The target is a cupin-superfamily mannose-6-phosphate isomerase from Prosthecobacter.

Target sequence: MKPQSIHHFQDWFEALHTTDLTQVAMMRLDPGSESGPDLDSHPSSDQVLLVIEGSIKGKVGEESIILSKGEFITIPADIPHRFYNDSDSTALTFNVYAPPAYPPNSRG

Starting antibody Fv, numbered sequentially along each chain: VH: QVQLVESGGGLIQPGGSLRLSCAASGFTFRKYRMSWVRQAPGKGLEWVSVIGFGGKIYYADSVKGRFTISRDNSKNTLYLQMNSLRAEDTAVYYCAREEFLLDIIDYWGQGTLVTVSS VL: QSALTQPPSASGSPGQSVTISCTGTSSDIGKGFSVSWYQQHPGKAPKLMIYEVSKRPSGVPDRFSGSKSGNTASLTVSGLQAEDEADYYCSSATSNGDYLVFGGGTKLTVL

Backbone model:
Amino acid sequence: MKPQSIHHFQDWFEALHTTDLTQVAMMRLDPGSESGPDLDSHPSSDQVLLVIEGSIKGKVGEESIILSKGEFITIPADIPHRFYNDSDSTALTFNVYAPPAYPPNSRG
Amino acid sequence: QVQLVESGGGLIQPGGSLRLSCAASGFTFRKYRMSWVRQAPGKGLEWVSVIGFGGKIYYADSVKGRFTISRDNSKNTLYLQMNSLRAEDTAVYYCAREEFLLDIIDYWGQGTLVTVSS
Amino acid sequence: QSALTQPPSASGSPGQSVTISCTGTSSDIGKGFSVSWYQQHPGKAPKLMIYEVSKRPSGVPDRFSGSKSGNTASLTVSGLQAEDEADYYCSSATSNGDYLVFGGGTKLTVL
Repeated sequence: MKPQSIHHFQDWFEALHTTDLTQVAMMRLDPGSESGPDLDSHPSSDQVLLVIEGSIKGKVGEESIILSKGEFITIPADIPHRFYNDSDSTALTFNVYAPPAYPPNSRG
Repeated sequence: QVQLVESGGGLIQPGGSLRLSCAASGFTFRKYRMSWVRQAPGKGLEWVSVIGFGGKIYYADSVKGRFTISRDNSKNTLYLQMNSLRAEDTAVYYCAREEFLLDIIDYWGQGTLVTVSS
Repeated sequence: QSALTQPPSASGSPGQSVTISCTGTSSDIGKGFSVSWYQQHPGKAPKLMIYEVSKRPSGVPDRFSGSKSGNTASLTVSGLQAEDEADYYCSSATSNGDYLVFGGGTKLTVL
């Protein structure tokens, strides 16, 4: 088991670590950006999304939400969702998918 | 192919009632917000009502209390019950599929004409 | 119920560019990315041309482009062709995302 760092991912979305049961990914939303269609739902995976920097707005199911630094949401499998950043600061999110939703080492 | 086919339009006198139906195919109906949009002859588009996949319902002020939107997910069908009809309700009524994540109507039916006239 | 204001008409000659405006408020056009445009030929249902301010669905030519600034969205049709003669409607979600509102429509004539 090696500790891993979130500080060196390159793309706006990157799967950093994948096991049989869980997957950790980072997402970066610059001002004016949104999550892409590939992130809109996961038929078999729950997703935990934690905002570690900035804030984001989004739709989860039929609800509109705002998440700020330190806030998180658990999105059940197959629930539609999309996030965007219409602020003037970069937002970073830490994501866990259970079970994994993407191929290992996926990048945006 | 996504298809939306409206039916139930026709000529009715003021004060009457009609029920519109929209048969949907080519997609997982229960996962989409569905709406009715109408267009009076020679006029623009007017949103009428929407029913969400989670059960949320909204109406335009002009139809509140007179119209009832509903859906039957087992039959892939959207409905609009129109009561206390008025001449200003005369329009082509479109069934519309909304993509909530994008705030759009991505597919429209062909429309069904409702004429409210003495 | 034209919550969004569009000019009633616009025109251009073949090959020219025309821009159609759509003005709303900070609660609709000015919020997020919730701007779309629909084309409607006579006797036909509307067709989605632009979504999320500036994106084109598959099959829509790149001579159709969208933008916004503040509370005003714009549809630009470049390289005008005869088949572009139609009515154009802008749309946006309301502030809470409860439902969609439309502009009053713009009749585009190709001279």

All structures and binding outcomes here were computed by a model, not measured.

The first variant, heavy-chain R33N, was far less likely to bind than the starting design, by the model. In CDR-H1, R33 had formed a salt bridge with the target's E62, and without it the antibody could not be placed reliably. Asparagine is shorter and neutral, so lost reach or charge may have contributed.

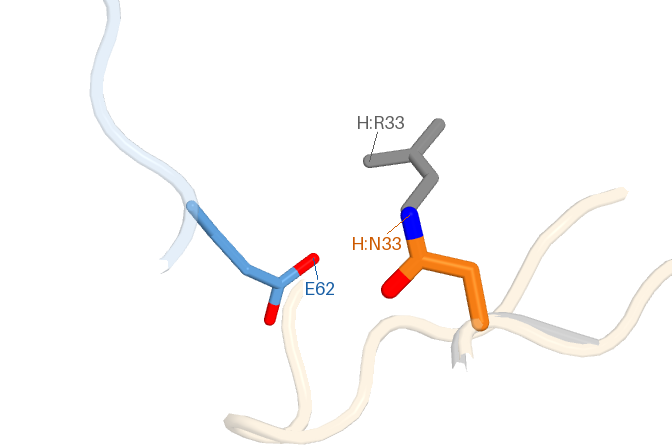
Heavy-chain R33N is laid onto the earlier pose near target E62, with the old side chain gray, the new one orange and the target blue. Each close-up shows one of several predicted models, with close polar atoms joined by dashes; only those that persist from model to model count as bonds in the text.

Light-chain G32E ranked lower than the start. This CDR-L1 glycine had made a backbone hydrogen bond to the target's D86, whereas the variant had no dependable pose. Glutamate adds bulk and negative charge near an aspartate, and either could have been unwelcome.

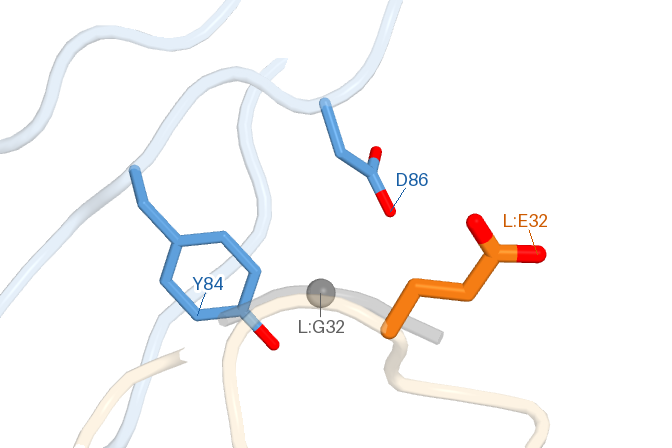
Light-chain G32E is shown with target Y84 and D86.

Heavy-chain F53N brought a large predicted loss. The CDR-H2 phenylalanine had rested against target loop residues G61, E62 and P80, with its backbone hydrogen-bonded to E62. The model found no convincing arrangement with asparagine, probably because a small polar group cannot replace a broad ring against glycine and proline.

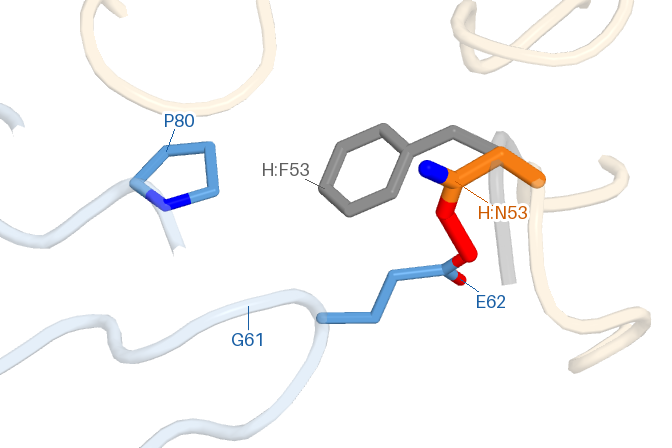
Heavy-chain F53N is shown with target G61, E62 and P80.

Heavy-chain G54L+F100D, together with light-chain F33Y, ranked far lower. G54 in CDR-H2 had made a backbone hydrogen bond to the target's E62. F100 in CDR-H3 had lain against target K59 and E62, with a backbone hydrogen bond to K59, while light-chain F33 had covered target G32, Y84 and D86. The variant's pose was uncertain, and no single substitution could be blamed from this result.

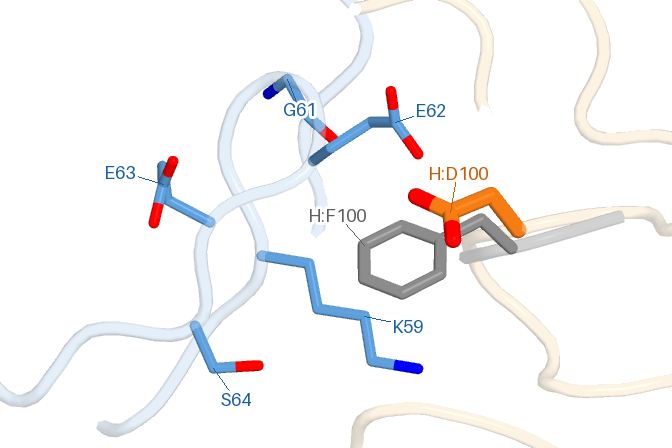
Heavy-chain F100D is laid onto the earlier pose beside target K59, G61, E62, E63 and S64.

Heavy-chain F100D alone also gave a large predicted loss, again without a trustworthy pose. Aspartate might seem a good partner for the target's K59, but it removed the ring that had covered K59 and E62, and introduced an acid near E62 and E63. This substitution was enough to account for the previous result, leaving the effects of G54L and F33Y unknown.

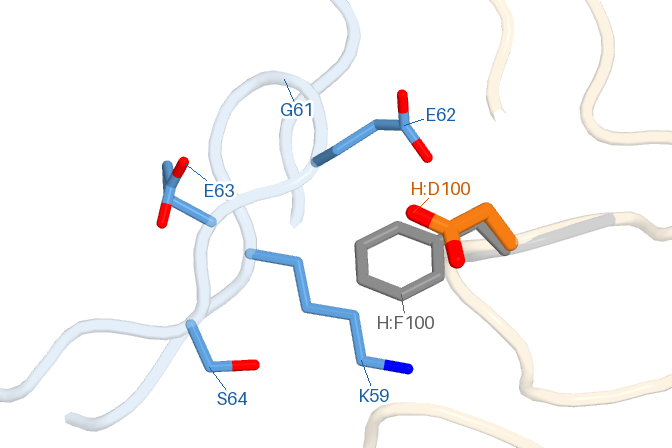
Heavy-chain F100D, as a single substitution, is laid onto the earlier pose near target K59, G61, E62, E63 and S64.

Heavy-chain K56V+L102I with light-chain K31N was more likely to bind, by the model, and became the current lead. In CDR-H2, position 56 traded a salt bridge with the target's E63 for valine packing against E62. Position 102 in CDR-H3 only grazed target R82, before and after. In CDR-L1, K31 had had no stable partner, whereas N31 hydrogen-bonded to target K57.

Better packing or the removal of a positive charge near K57 could have helped, but the credit belonged to the three substitutions together. Heavy-chain R33 also lost its salt bridge to E62, so that bridge alone may not explain the earlier R33N result.

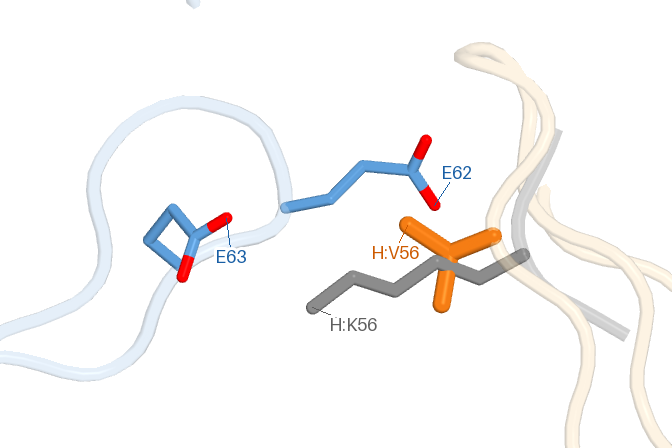
Heavy-chain K56V is shown with target E62 and E63.

Heavy-chain F53L ranked far below the current lead. The phenylalanine's contacts with target G61, E62 and P80 gave way to an unresolved pose. Leucine kept the position hydrophobic yet fared poorly, as asparagine had, suggesting that the ring's size and flat shape mattered.

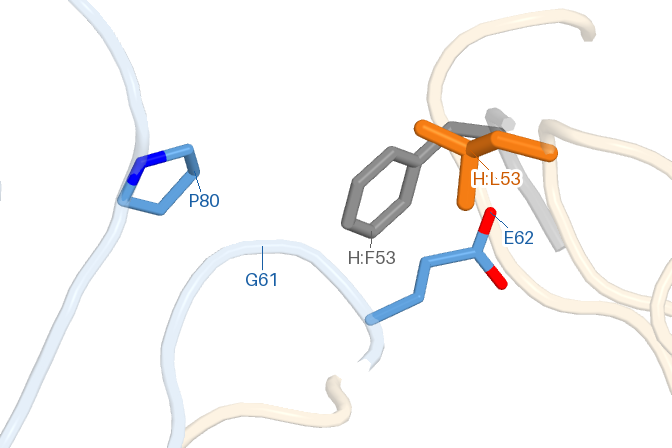
Heavy-chain F53L is shown beside target G61, E62 and P80.

Light-chain N31L left predicted binding about the same, and the current lead stayed. Leucine gave up the hydrogen bond to target K57 and found no lasting contact of its own. Backbone hydrogen bonds from light-chain G32 to target D86 and from light-chain N96 to target S64 also disappeared. These bonds apparently contributed little, which hinted that the earlier G32E loss involved more than a missing hydrogen bond.

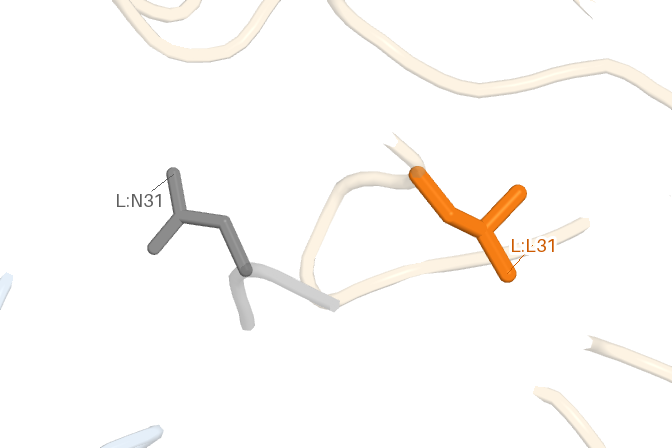
Light-chain N31L is shown with the old binder laid onto the new pose and no target residue close enough to draw.

Heavy-chain L101I produced a predicted loss. In the current lead, this CDR-H3 leucine sat against the target's D40, P80 and H81. Isoleucine kept P80 and H81 but exchanged D40 for L39 and K59. Nearby, heavy-chain F100 gained contact with target G61 and E63, heavy-chain V56 lost its contact with E62, and light-chain K55 came close to the similarly charged target R82. Branching nearer the backbone may have shifted the fit unfavorably, despite the added contacts.

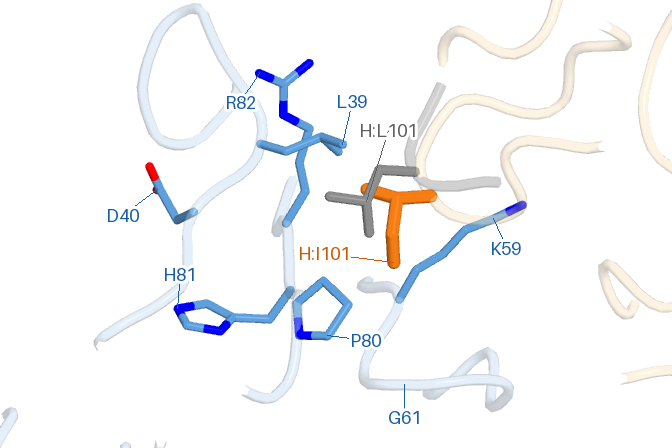
Heavy-chain L101I is shown among target L39, D40, K59, G61, P80, H81 and R82.

With light-chain E52D, the ranking was essentially unchanged and the current lead was kept. Both acids at this CDR-L2 position formed a salt bridge with the target's R82 while lying near the negative charge of its E34, so shortening the side chain preserved the same compromise. Heavy-chain F100 newly touched target G61 and heavy-chain L101 gained a backbone hydrogen bond to R82, but light-chain K55 also approached R82, perhaps offsetting them.

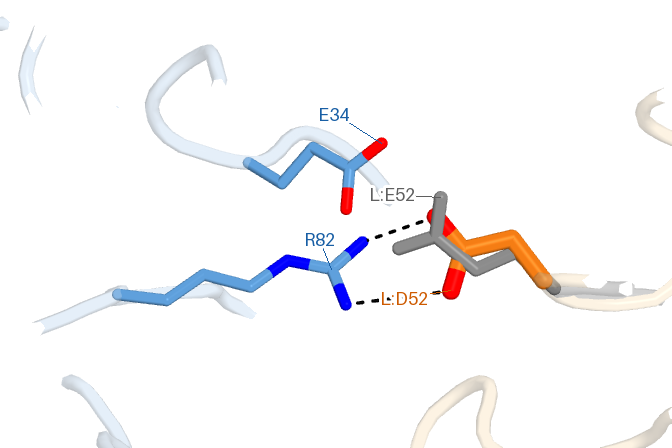
Light-chain E52D is shown with target E34 and R82.

The model rated heavy-chain F53A far less likely to bind and could not settle on a pose. Alanine left only a methyl group where the ring had met target G61, E62 and P80. With polar, aliphatic and small replacements all ranking far lower, aromatic coverage of this patch was the simplest explanation.

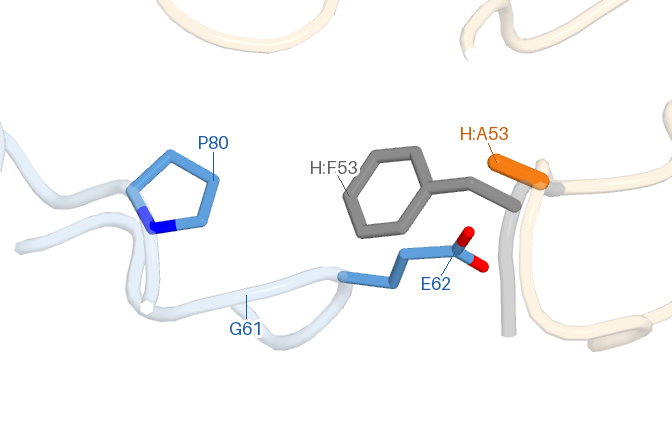
Heavy-chain F53A is shown near target G61, E62 and P80.

Heavy-chain F100L was a large predicted loss as well. Phenylalanine had supplied packing against target K59 and E62 and a backbone hydrogen bond to K59, but the leucine variant could not be positioned with confidence. Since leucine is neutral, charge repulsion could not explain both this result and F100D. The shared cause was more likely the missing ring, which can lie along the hydrocarbon stems of lysine and glutamate.

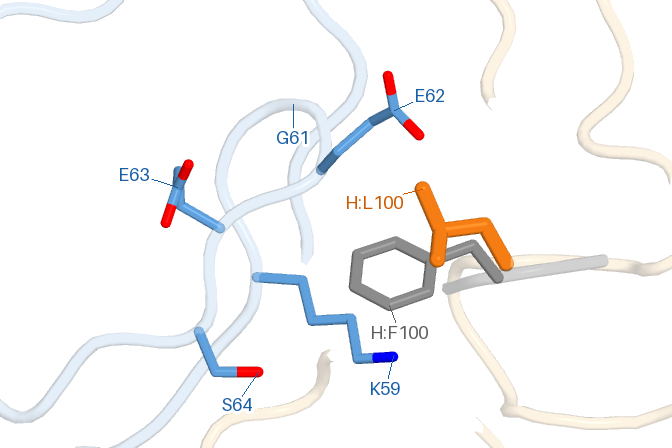
Heavy-chain F100L is shown with target K59, G61, E62, E63 and S64.

Light-chain E52W ranked higher and took over as the current lead. It surrendered the salt bridge to target R82 but also removed the like-charge pairing with E34. Tryptophan instead hydrogen-bonded to E34 and nestled against E34 and Y84, while light-chain F33 added contact with target N85. An indole offers both a hydrogen-bond donor and a broad surface, which plausibly suited this site better than either acid had.

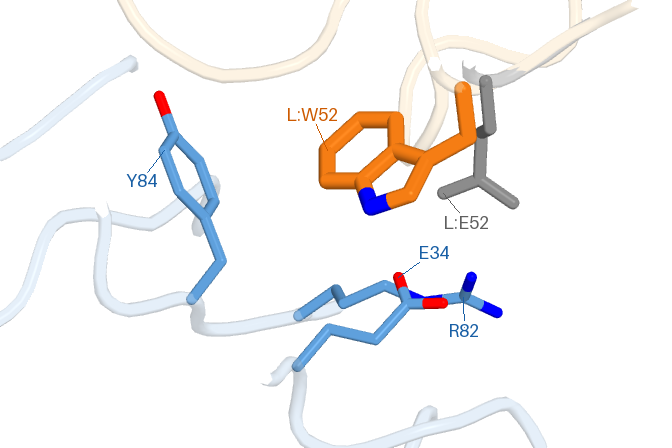
Light-chain E52W is shown with target E34, R82 and Y84.

Light-chain G97H made no appreciable difference to predicted binding and was not carried forward. The CDR-L3 glycine had only brushed the target's S64, whereas histidine touched S64 and K59 and hydrogen-bonded to K59. The contacts did not explain why the ranking stayed level.

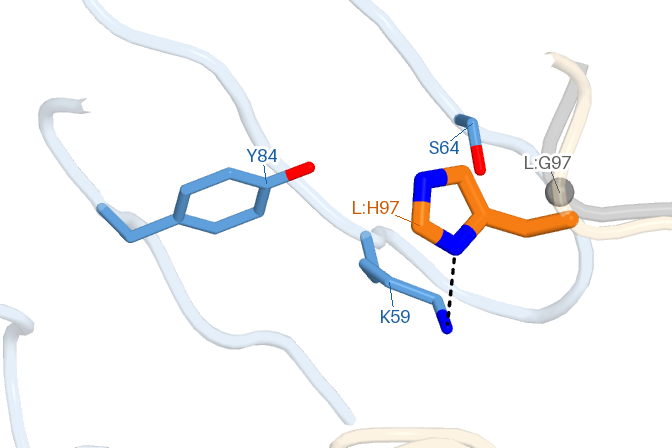
Light-chain G97H is shown with target K59, S64 and Y84.

Light-chain G97P gave a predicted gain and became the current lead. Proline lost glycine's faint contact with target S64 and made no persistent contact itself, but the neighboring light-chain D98 gained a hydrogen bond to S64. Proline restricts the backbone as neither glycine nor histidine does, so it may have held CDR-L3 in a shape that presented D98 to the target.

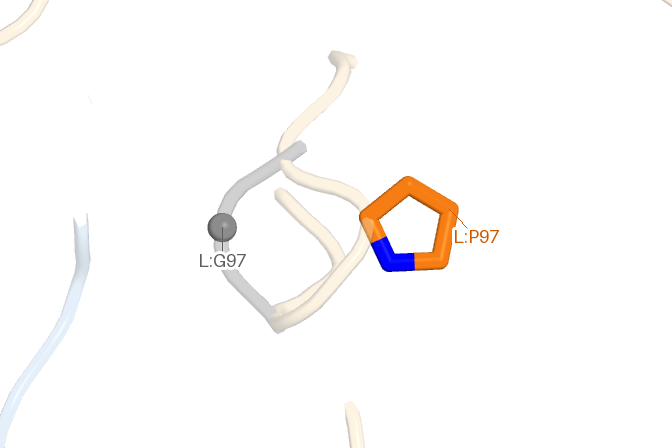
Light-chain G97P is shown with the old binder laid onto the new pose and no target residue near enough to draw.

That variant was the best overall, carrying heavy-chain K56V+L102I and light-chain K31N+E52W+G97P. It ranked far higher than the start, although its predicted interface was only moderately confident.

Final design: VH: QVQLVESGGGLIQPGGSLRLSCAASGFTFRKYRMSWVRQAPGKGLEWVSVIGFGGVIYYADSVKGRFTISRDNSKNTLYLQMNSLRAEDTAVYYCAREEFLIDIIDYWGQGTLVTVSS VL: QSALTQPPSASGSPGQSVTISCTGTSSDIGNGFSVSWYQQHPGKAPKLMIYWVSKRPSGVPDRFSGSKSGNTASLTVSGLQAEDEADYYCSSATSNPDYLVFGGGTKLTVL

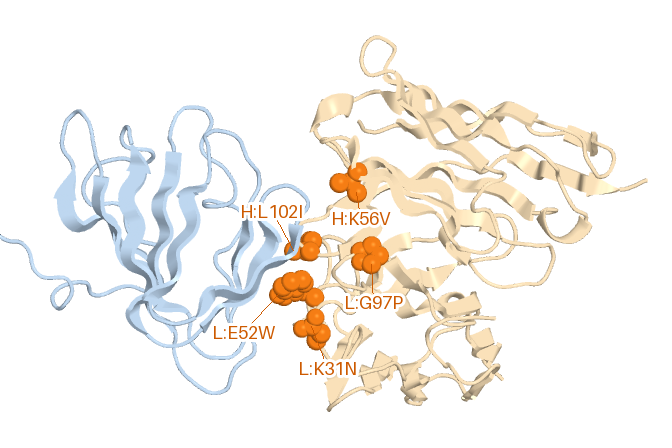
The final complex is shown with the target pale blue, the binder pale orange and the side chains that differ from the start as orange spheres.

For this target, the predictions favor an aromatic core: heavy-chain F53 against target G61, E62 and P80, and heavy-chain F100 against target K59 and E62. Beside them, leucine is preferred to isoleucine at heavy-chain 101, facing target D40, P80, H81 and R82. The final model supports this core with backbone hydrogen bonds from heavy-chain 53 to 55 to target E62, packing from heavy-chain V56 and I102, and a salt bridge from heavy-chain D103 to target K59, though their separate contributions were not isolated.

On the light chain, the predictions favor tryptophan over an acid at 52, against target E34 and Y84, and proline at 97, next to the D98 that reaches target S64. Light-chain F33 covers the target's Y84 to D86 stretch and light-chain K55 pairs with its E34, while light-chain 31 tolerates asparagine or leucine. The changes to avoid, by the model, are removing either heavy-chain phenylalanine ring, replacing heavy-chain R33 with asparagine, and putting glutamate at light-chain G32 beside the target's D86.